Student: A loop tyrosine, right beside a cysteine, stands out in this site on a putative zinc ribbon domain-containing protein from Bacillota.

The target is: MKSQHCQSCGMPMEEPQRAKEKDGTVNEEYCLYCYEEGQFKQPEITMEQMIDICVPFMKESGMPEEQARALLQQQLPTLSRWKAAEA

The starting antibody Fv is: VH: QVQLVQSGAEVKKPGSSVKVSCKASGYTFTRYDMNWVRQAPGQGLEYLGIILPKTDDANYNEKFKGRVTITADKSTSTAYMELSSLRSEDTAVYYCARIGGIFTYNDYGLDVWGQGTMVTVSS VL: DVVMTQSPLSLPVTLGQPASISCRSSQSLVDDFGINELYWFQQRPGQSPRRLIYQASNRDSGVPDRFSGSGSGTDFTLKISRVEAEDVGVYYCMQHWDSPPTFGQGTKLEIK

Computed backbone of the complex, before any changes:
């Protein structure tokens, strides 16, 4: 089942923002900004580092930094990429 | 100030092509994806497709099979839409519209629109 | 494609009175985060569309508070509490739950 939000950064995805595997099949969980050809584009970052990547973009879109950080800190642990690390 | 400024009106003959430009300013062009939507006179809105300027990937509404091409030029912060094999039914105002930002958890609707470009296809 | 159906298609309103526009989708617009991916746009005569409401109920910056959105799942409503002369135009709902995004037919609001 295709996720509607990237399971790494949380952004909503329509079809063209979905990542693809090496064979061209559509990945069902991740956006093309986080995942490419079977791998995360930054495979060794922590969840907090992913938040640090996302916060500037959310600020440019109009969300105050503290609000953006709090939202991501609440939501990202529920995503597939990060919740497996907690288990 | 975020702005999308489109090229001027065009009058075209059936069977020809038109290329409409959309120049972005007031934001980082590669942080947002760009859509194209059209509106025939007196009619509703119809989605054409999207360009992802960061990756140069594009995707199209299946209804326009092979007739639409969407591109972006990062150096000029400009998106383009080209429609080929024009028919009288393609007479419409063509809009570019920005979608919500990359890595942006919350908002993904067409928040900023260009002023529109009238394309008239007549014999 | 998700089909969006608006009613009414024509809405004459007396100045100062409320207006209500319905939008229905062919399937639920609730995404995997529980967010309704439903958007409202206003198009004044001779102008490009302007986003009023995002994700069913959130007003964009600069949109007067007489505009409000509500609804969930498949049934959504845009309300104008007191119609002003500047509100004349066509109103569209749009879904962005799935690709391609699709629009309702539009509701033309006119002053009686």
């Amino acid at each position: 089942m295709k996720s509607q939000h990237c399971q790494s950064c949380g952004m909503p995805m329509e079809e063209p923002q979905r990542a693809k595997e090496k064979d061209g099949t559509v990945n069902e969980e991740y956006c093309l900004y986080c995942y490419e050809e079977g791998q995360f584009k930054q495979p060794e970052i922590t969840m907090e580092q992913m938040i640090d990547i996302c916060v500037p973009f959310m600020k440019e879109s109009g969300m105050p930094e503290e609000q953006a950080r709090a939202l991501l800190q609440q939501q990202l642990p529920t995503l597939s990429r990060w919740k497996a690390a907690e288990a | 100030q975020v702005q999308l400024v489109q090229s001027g009106a065009e009058v075209k003959k059936p069977g020809s092509s038109v290329k409409v430009s959309c120049k972005a300013s007031g934001y980082t062009f590669t942080r947002y994806d760009m859509n194209w939507v059209r509106q025939a006179p007196g009619q509703g809105l119809e989605y054409l497709g999207i360009i992802l300027p960061k990756t140069d990937d594009a995707n199209y509404n299946e209804k326009f099979k092979g007739r639409v091409t969407i591109t972006a030029d990062k150096s000029t912060s400009t998106a383009y839409m080209e429609l080929s094999s024009l028919r009288s039914e393609d007479t419409a105002v063509y809009y570019c519209a920005r979608i919500g930002g990359i890595f942006t958890y919350n908002d993904y609707g067409l928040d900023v629109w260009g002023q529109g470009t009238m394309v008239t296809v007549s014999s | 494609d998700v089909v969006m159906t608006q009613s009414p298609l024509s809405l004459p309103v007396t100045l100062g009175q409320p207006a209500s526009i319905s939008c229905r989708s062919s399937q639920s617009l609730v995404d995997d985060f529980g967010i309704n991916e439903l958007y409202w746009f206003q198009q004044r005569p001779g102008q490009s569309p302007r986003r009023l409401i995002y994700q069913a109920s959130n007003r964009d910056s600069g949109v007067p508070d007489r505009f409000s959105g509500s609804g969930s799942g498949t049934d959504f409503t845009l309300k104008i509490s007191r119609v002003e002369a500047e509100d004349v135009g066509v109103y569209y709902c749009m879904q962005h739950w799935d690709s391609p995004p699709t629009f309702g037919q539009g509701t033309k609001l006119e002053i009686k």

Tutor: Every structure and binding effect we discuss comes from computation, with no experiment behind it. Numbering runs sequentially along each chain. Binder residues carry VH or VL, and unmarked residues are the target's. Each variant is built from and compared with the reference, the best design so far.

Student: Take VH P53F/Y105V. The proline has no steady contact, while the tyrosine lies against Gly10, Met58, Leu71 and Leu72 and hydrogen-bonds to Gln75.

Tutor: This variant is predicted to bind worse. The phenylalanine finds no partner, and the valine only grazes His5 and Pro12, probably too short to fill the tyrosine's hydrophobic patch.

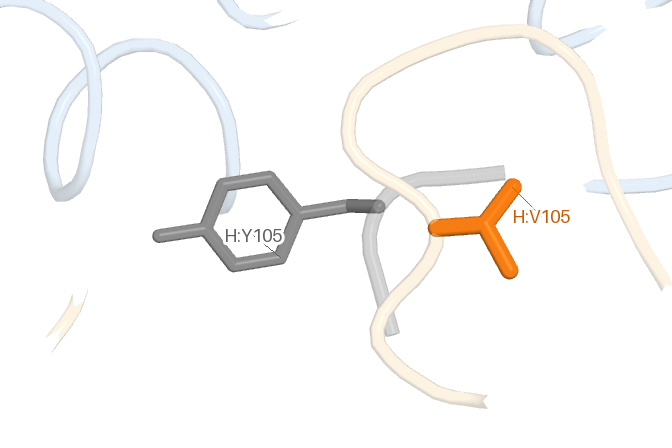
VH Y105V appears with the old binder overlaid on the new pose and no target residue near enough to draw; close-ups show old side chains gray, new ones orange and target residues blue. In every panel, a dashed line is a polar contact in that particular model; some don't hold up in repeat predictions, and the text doesn't count them.

Student: What about VH D57W? The aspartate just brushes Leu32.

Tutor: Predicted affinity is far lower. The tryptophan cannot be placed reliably, so crowding by its large ring is only a guess.

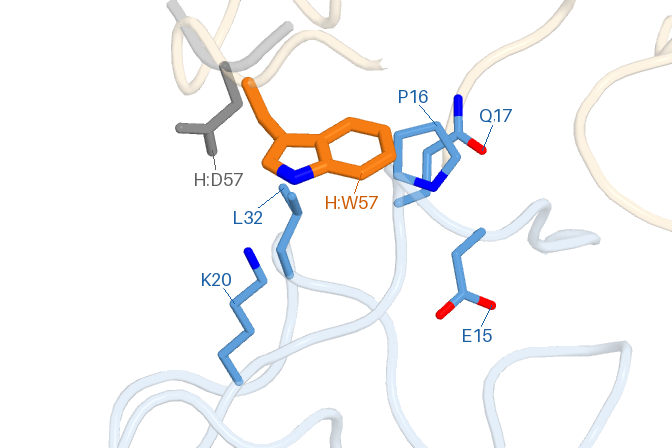
VH D57W is overlaid on the earlier pose, near Pro16, Lys20 and Leu32.

Student: And VH D33L, replacing an aspartate that hydrogen-bonds to Gln17?

Tutor: It is predicted to bind better and becomes the reference. Leucine nestles against Glu14, Pro16 and Gln17, plausibly helping by covering their nonpolar atoms and removing a negative charge near Glu14. VH Asp57 gains a salt bridge to Lys20, while VH Tyr105 leaves Gln75.

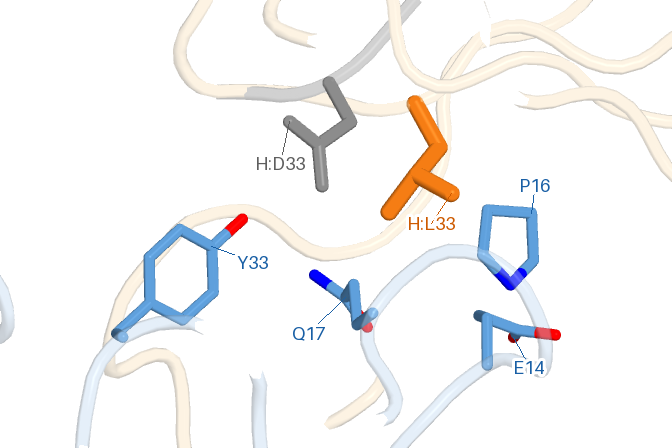
VH D33L is shown with Glu14, Pro16, Gln17 and Tyr33.

Student: Consider VH D56G/I102V/T104F/Y105V. The aspartate has no steady partner, the isoleucine meets Tyr33 and Phe57, and the threonine skims Met11, Pro12 and Ser61. The tyrosine now bonds to Cys9's backbone, among Gly10, Met11, Met58, Leu71 and Leu72.

Tutor: Predicted affinity is lower. VH Phe104 takes over much of the tyrosine's patch, VH Val105 moves to Met58 and Met63, and VH Val102 makes only glancing contact. Losing the backbone hydrogen bond may contribute.

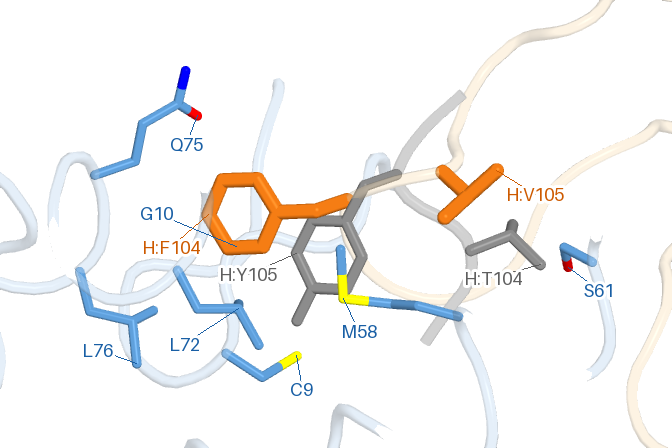
VH T104F/Y105V is shown with Cys9, Gly10, Met58 and Leu72.

Student: How does VH R31M with VL D32Y fare? The arginine rests on Phe57 and pairs with Glu60; the aspartate hydrogen-bonds to Gln4 and His5.

Tutor: The pair is predicted to bind far worse. Methionine scarcely reaches Tyr33, and tyrosine bonds to Thr78 while touching His5 and Leu79. Two sets of polar contacts vanish together, and either could matter.

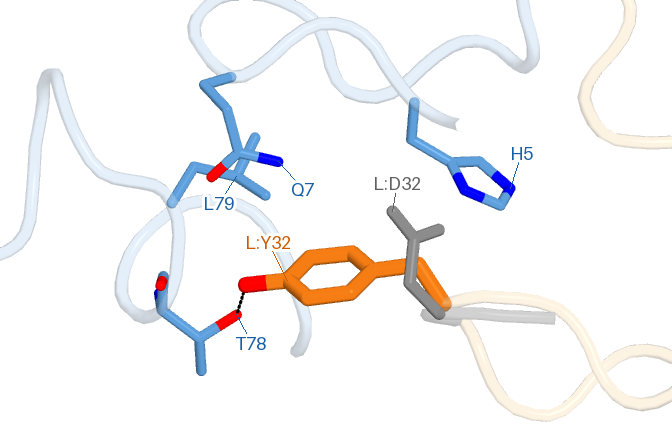
VL D32Y appears near His5, Thr78 and Leu79, with the old binder overlaid on the new pose.

Student: In VH Y32L/L52W, the tyrosine grazes Ser61 and the leucine covers Pro16 and Gln17. What happens?

Tutor: Predicted affinity is much lower. Tryptophan contacts Pro16 and Tyr33, while VH Phe103 loses Ile53 and Cys54. The added bulk may unseat CDR-H3, though neither mutation is isolated.

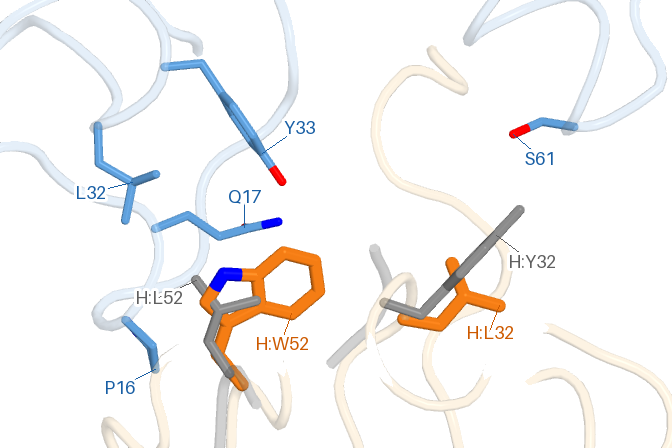
VH Y32L/L52W is shown with Pro16, Gln17, Tyr33 and Ser61.

Student: What of VH K54L/A58T/I102M with VL P100V? The lysine touches Tyr33, the isoleucine Tyr33 and Phe57, and the others nothing steadily.

Tutor: This variant is predicted to bind better, so all four mutations enter the reference. VH Met102 keeps both aromatic partners, VH Leu54 and VH Thr58 barely reach the target, and VL Val100 stays clear. Flexible methionine may fit the rings better, but the contacts don't establish the cause.

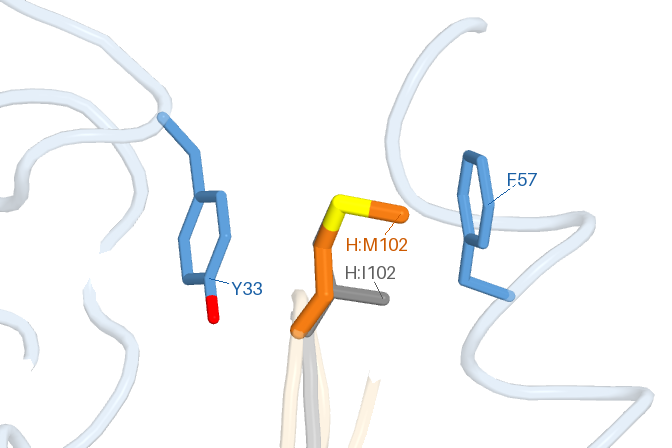
VH I102M is shown with Tyr33 and Phe57.

Student: And VH I99G/T104Q? The isoleucine leans on Glu14, and the threonine still skims Met11, Pro12 and Ser61.

Tutor: Predicted affinity is higher, making this the reference. Glutamine reaches far enough to hydrogen-bond with Ser61 and Phe57's backbone. Glycine gives up Glu14, which VH Tyr108 picks up. Either the new bonds or the freed space could be responsible.

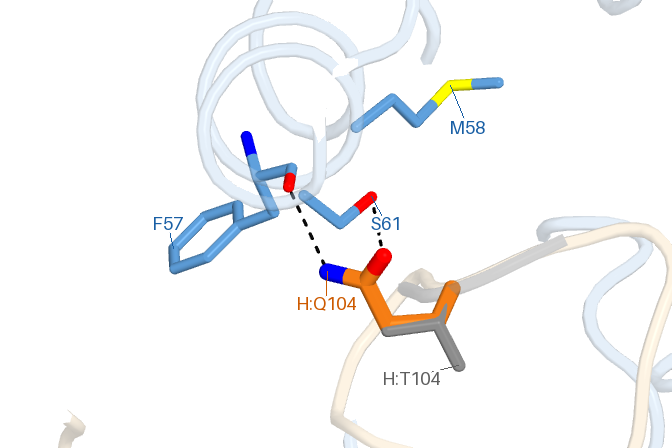
VH T104Q is shown with Phe57, Met58 and Ser61.

Student: Take VH Y32L/G101R. The tyrosine lightly touches Ser61, and the glycine Met11 and Gln17.

Tutor: It is predicted to bind worse. Leucine has no steady contact, arginine makes only faint ones, and VH Gln104 loses its backbone bond. Replacing glycine may strain the loop, or the tyrosine may matter more than its contacts suggest.

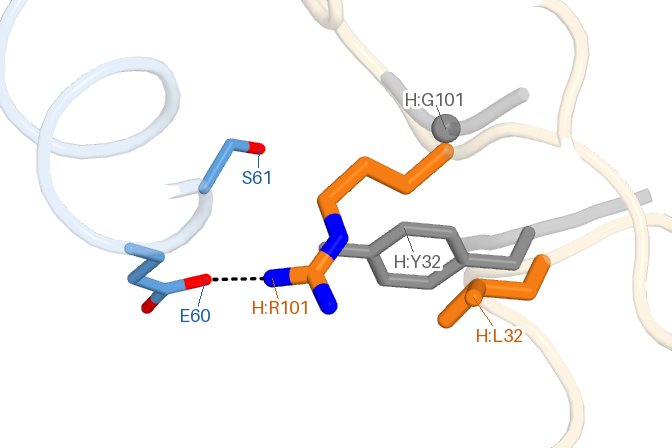
VH Y32L/G101R is shown with Glu60 and Ser61.

Student: What about VH Y108I, where the ring lies on Pro12 and Glu14?

Tutor: Predicted affinity is about the same, so the reference stands. Isoleucine retains Pro12, suggesting that the Glu14 contact adds little.

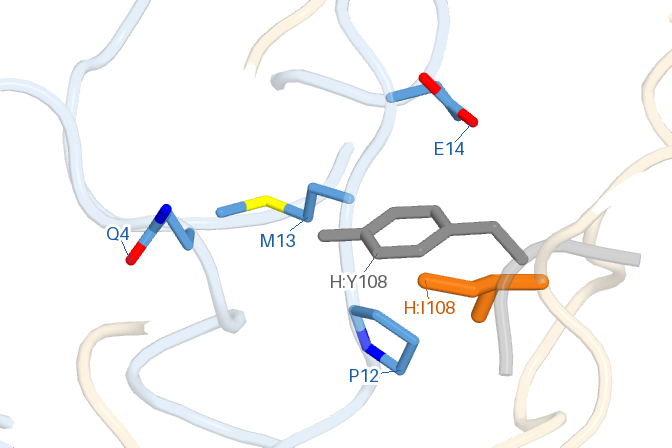
VH Y108I is shown with Pro12, Met13 and Glu14.

Student: Consider VH F103W/Q104W/Y108R with VL F33Q. VH Phe103 sits among Cys9, Tyr33, Ile53, Cys54 and Phe57. The glutamine bonds to Phe57 and Ser61, the tyrosine covers Pro12 and Glu14, and VL Phe33 meets His5, Gly10, Gln75 and Leu79.

Tutor: Predicted binding hardly moves, and nothing is kept. VH Trp103 fills the same pocket and adds Met11, while VH Arg108 forms a salt bridge with Glu14. VH Trp104 merely rests on Ser61, and VL Gln33 retains only His5 and Gln75. Gains and losses may cancel.

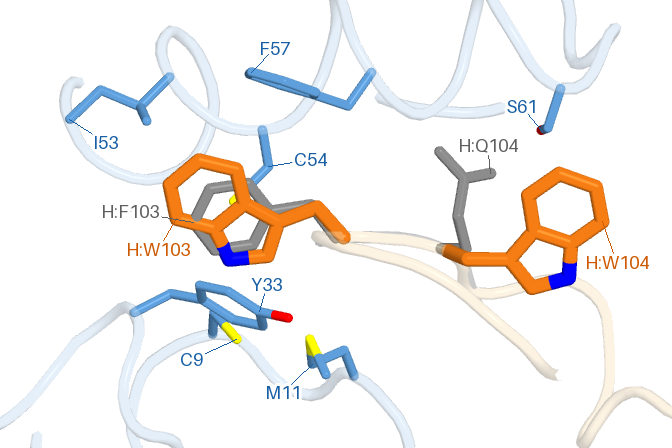
VH F103W/Q104W is shown with Cys9, Tyr33, Ile53, Phe57 and Ser61.

Student: And VH M102V/Y108N? Methionine contacts Tyr33 and Phe57, tyrosine Pro12 and Glu14.

Tutor: It is predicted to bind about as well as the reference, which stays. Valine keeps both rings and asparagine loses contact, so the tyrosine looks dispensable.

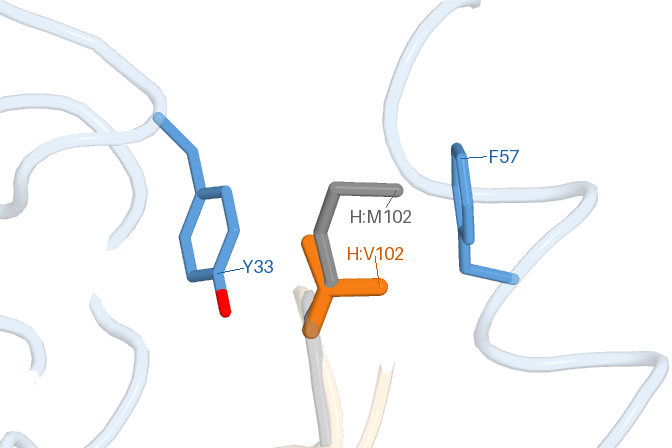
VH M102V is shown with Tyr33 and Phe57.

Student: How about VH L54A/D57S/Y105H with VL V100Q? The leucine brushes Leu32 and Tyr33, the aspartate touches Pro16 and pairs with Lys20, the tyrosine bonds to Cys9 from its hydrophobic patch, and the valine has no partner.

Tutor: Predicted affinity is essentially unchanged, as is the reference. Histidine bonds to the Cys9 and Met11 backbones and still meets Met58 and Leu72, so another polar ring apparently serves. Serine keeps Pro16 without the salt bridge, which seems optional.

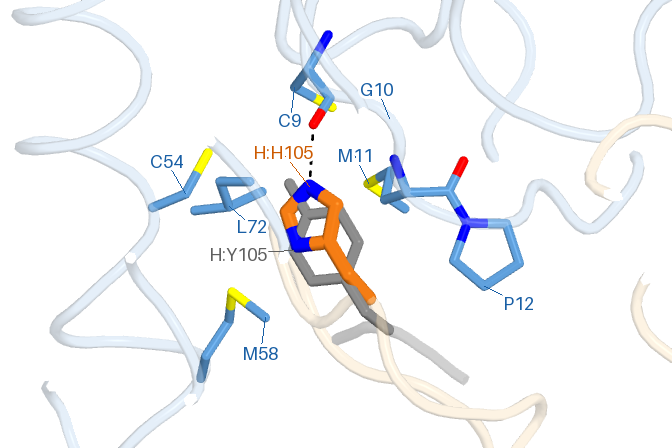
VH Y105H is shown with Cys9, Met11, Met58 and Leu72.

Student: In VH R31Y/D107R, the arginine engages Phe57 and Glu60, and the aspartate grazes Pro12. What follows?

Tutor: Predicted binding stays level, and the reference holds. The tyrosine keeps Phe57 and the new arginine meets Ser61. VH Tyr32 now hydrogen-bonds to Glu60, perhaps offsetting the lost salt bridge.

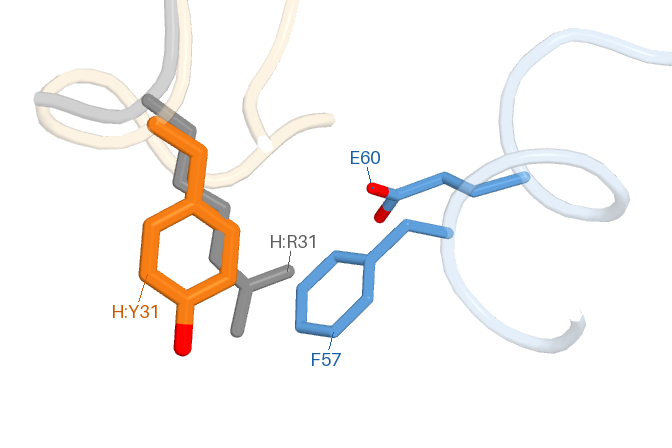
VH R31Y is shown with Phe57 and Glu60.

Student: Take VH G99K/M102V/Q104F/Y105V. The glycine has no partner, the methionine meets Tyr33 and Phe57, the glutamine bonds to Phe57 and Ser61, and the tyrosine fills its patch beside Cys9.

Tutor: This variant is predicted to bind far worse, although lysine pairs with Glu14. VH Val102 keeps only Phe57, VH Phe104 again occupies the tyrosine's patch, and VH Val105 shifts to Met58 and Ser61. A nonpolar ring probably substitutes poorly for one that also hydrogen-bonds.

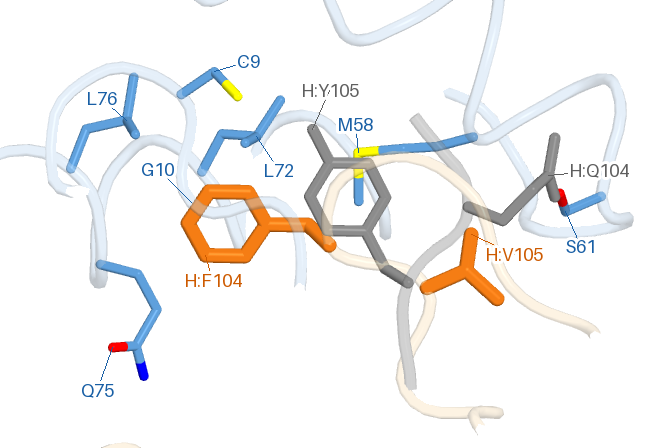
VH Q104F/Y105V appears near Cys9, Met58, Ser61 and Leu72, with the old binder overlaid on the new pose.

Student: What of VH D57P/M102I/Y108A with VL D32N? The VH residues contact Pro16 and Lys20, Tyr33 and Phe57, and Pro12 and Glu14, respectively. VL Asp32 hydrogen-bonds to Gln4 and His5.

Tutor: Predicted affinity is far lower. Proline keeps Pro16, isoleucine keeps both rings, and alanine skims Glu14. Asparagine loses the hydrogen-bond network despite its similar size, suggesting that the carboxylate matters, though proline could also distort CDR-H2.

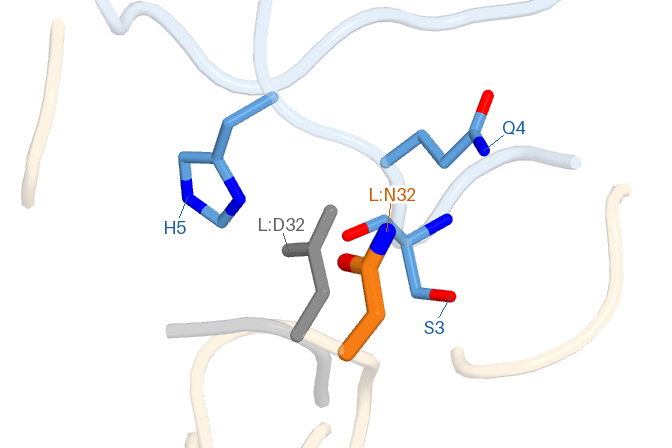
VL D32N is shown with Ser3, Gln4 and His5.

Student: And VH Q104F with VL P101L? The glutamine bonds to Phe57 and Ser61; the proline has no steady contact.

Tutor: They leave predicted affinity about the same and are not kept. Phenylalanine rests on Ser61 and leucine stays clear, so the glutamine's bonds seem replaceable.

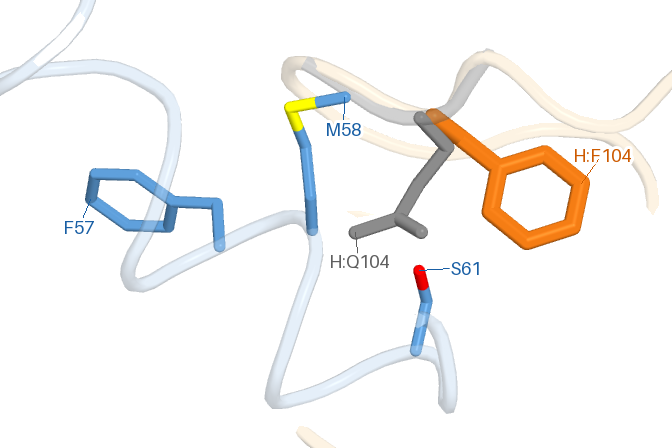
VH Q104F is shown with Phe57, Met58 and Ser61.

Student: Consider VH Y32R/Q104L/Y105F with VL W97Y. VH Tyr32 brushes Ser61, VH Gln104 bonds to Phe57 and Ser61, VH Tyr105 to Cys9, and the tryptophan's backbone to Gln4.

Tutor: It is predicted to bind worse. Arginine finds no partner, leucine meets Phe57 and Met58, and VL Tyr97 preserves the backbone bond. VH Phe105 stays in the patch but has no hydroxyl to offer Cys9, a plausible cause that this variant cannot isolate.

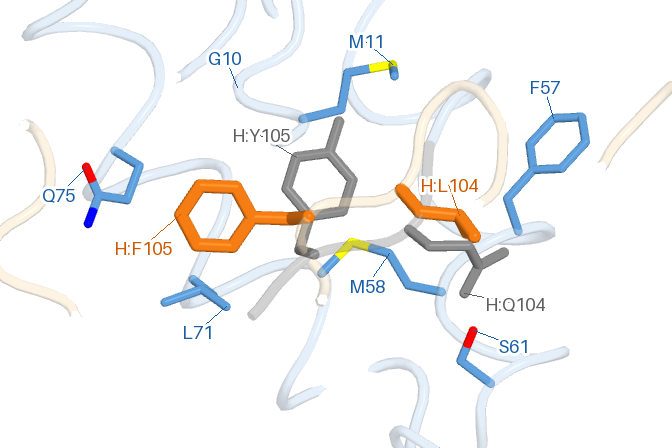
VH Q104L/Y105F is shown with Gly10, Phe57, Met58, Leu71 and Gln75.

Student: Which design comes out best overall?

Tutor: The one carrying VH D33L/K54L/A58T/I99G/I102M/T104Q and VL P100V. It is predicted to bind far better than the start, with a confidently modelled interface.

Its sequence is: VH: QVQLVQSGAEVKKPGSSVKVSCKASGYTFTRYLMNWVRQAPGQGLEYLGIILPLTDDTNYNEKFKGRVTITADKSTSTAYMELSSLRSEDTAVYYCARGGGMFQYNDYGLDVWGQGTMVTVSS VL: DVVMTQSPLSLPVTLGQPASISCRSSQSLVDDFGINELYWFQQRPGQSPRRLIYQASNRDSGVPDRFSGSGSGTDFTLKISRVEAEDVGVYYCMQHWDSVPTFGQGTKLEIK

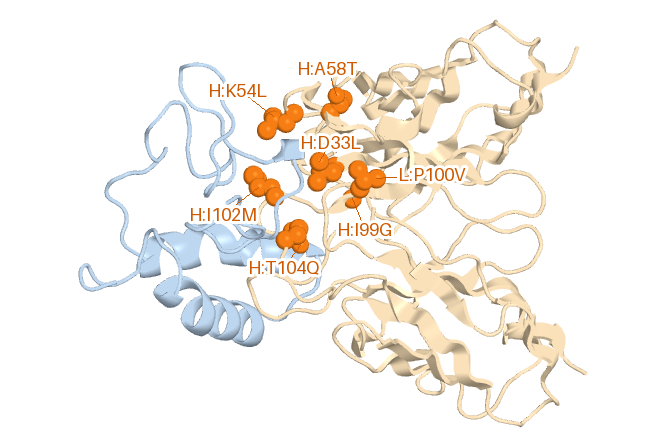
The final complex shows the target in pale blue, the binder in pale orange and the side chains changed from the start as orange spheres.

Student: So what does this target want from a binder?

Tutor: The predictions favor two rings in CDR-H3: a large hydrophobic one at VH 103 among Tyr33, Ile53 and Phe57, and a hydrogen-bonding tyrosine or histidine at VH 105 beside Cys9's backbone. They favor leucine over aspartate at VH 33, the only gain traced to a single mutation, and aspartate at VL 32 facing Gln4 and His5. VH 102 suits a nonpolar side chain, while VH 104 and VH 108 tolerate variety.

They argue against tryptophan at VH 57. Less certainly, because these mutations come in groups, they also disfavor valine or phenylalanine at VH 105, extra bulk at VH 52 or VH 101, and replacing VH Tyr32 or VL Asp32.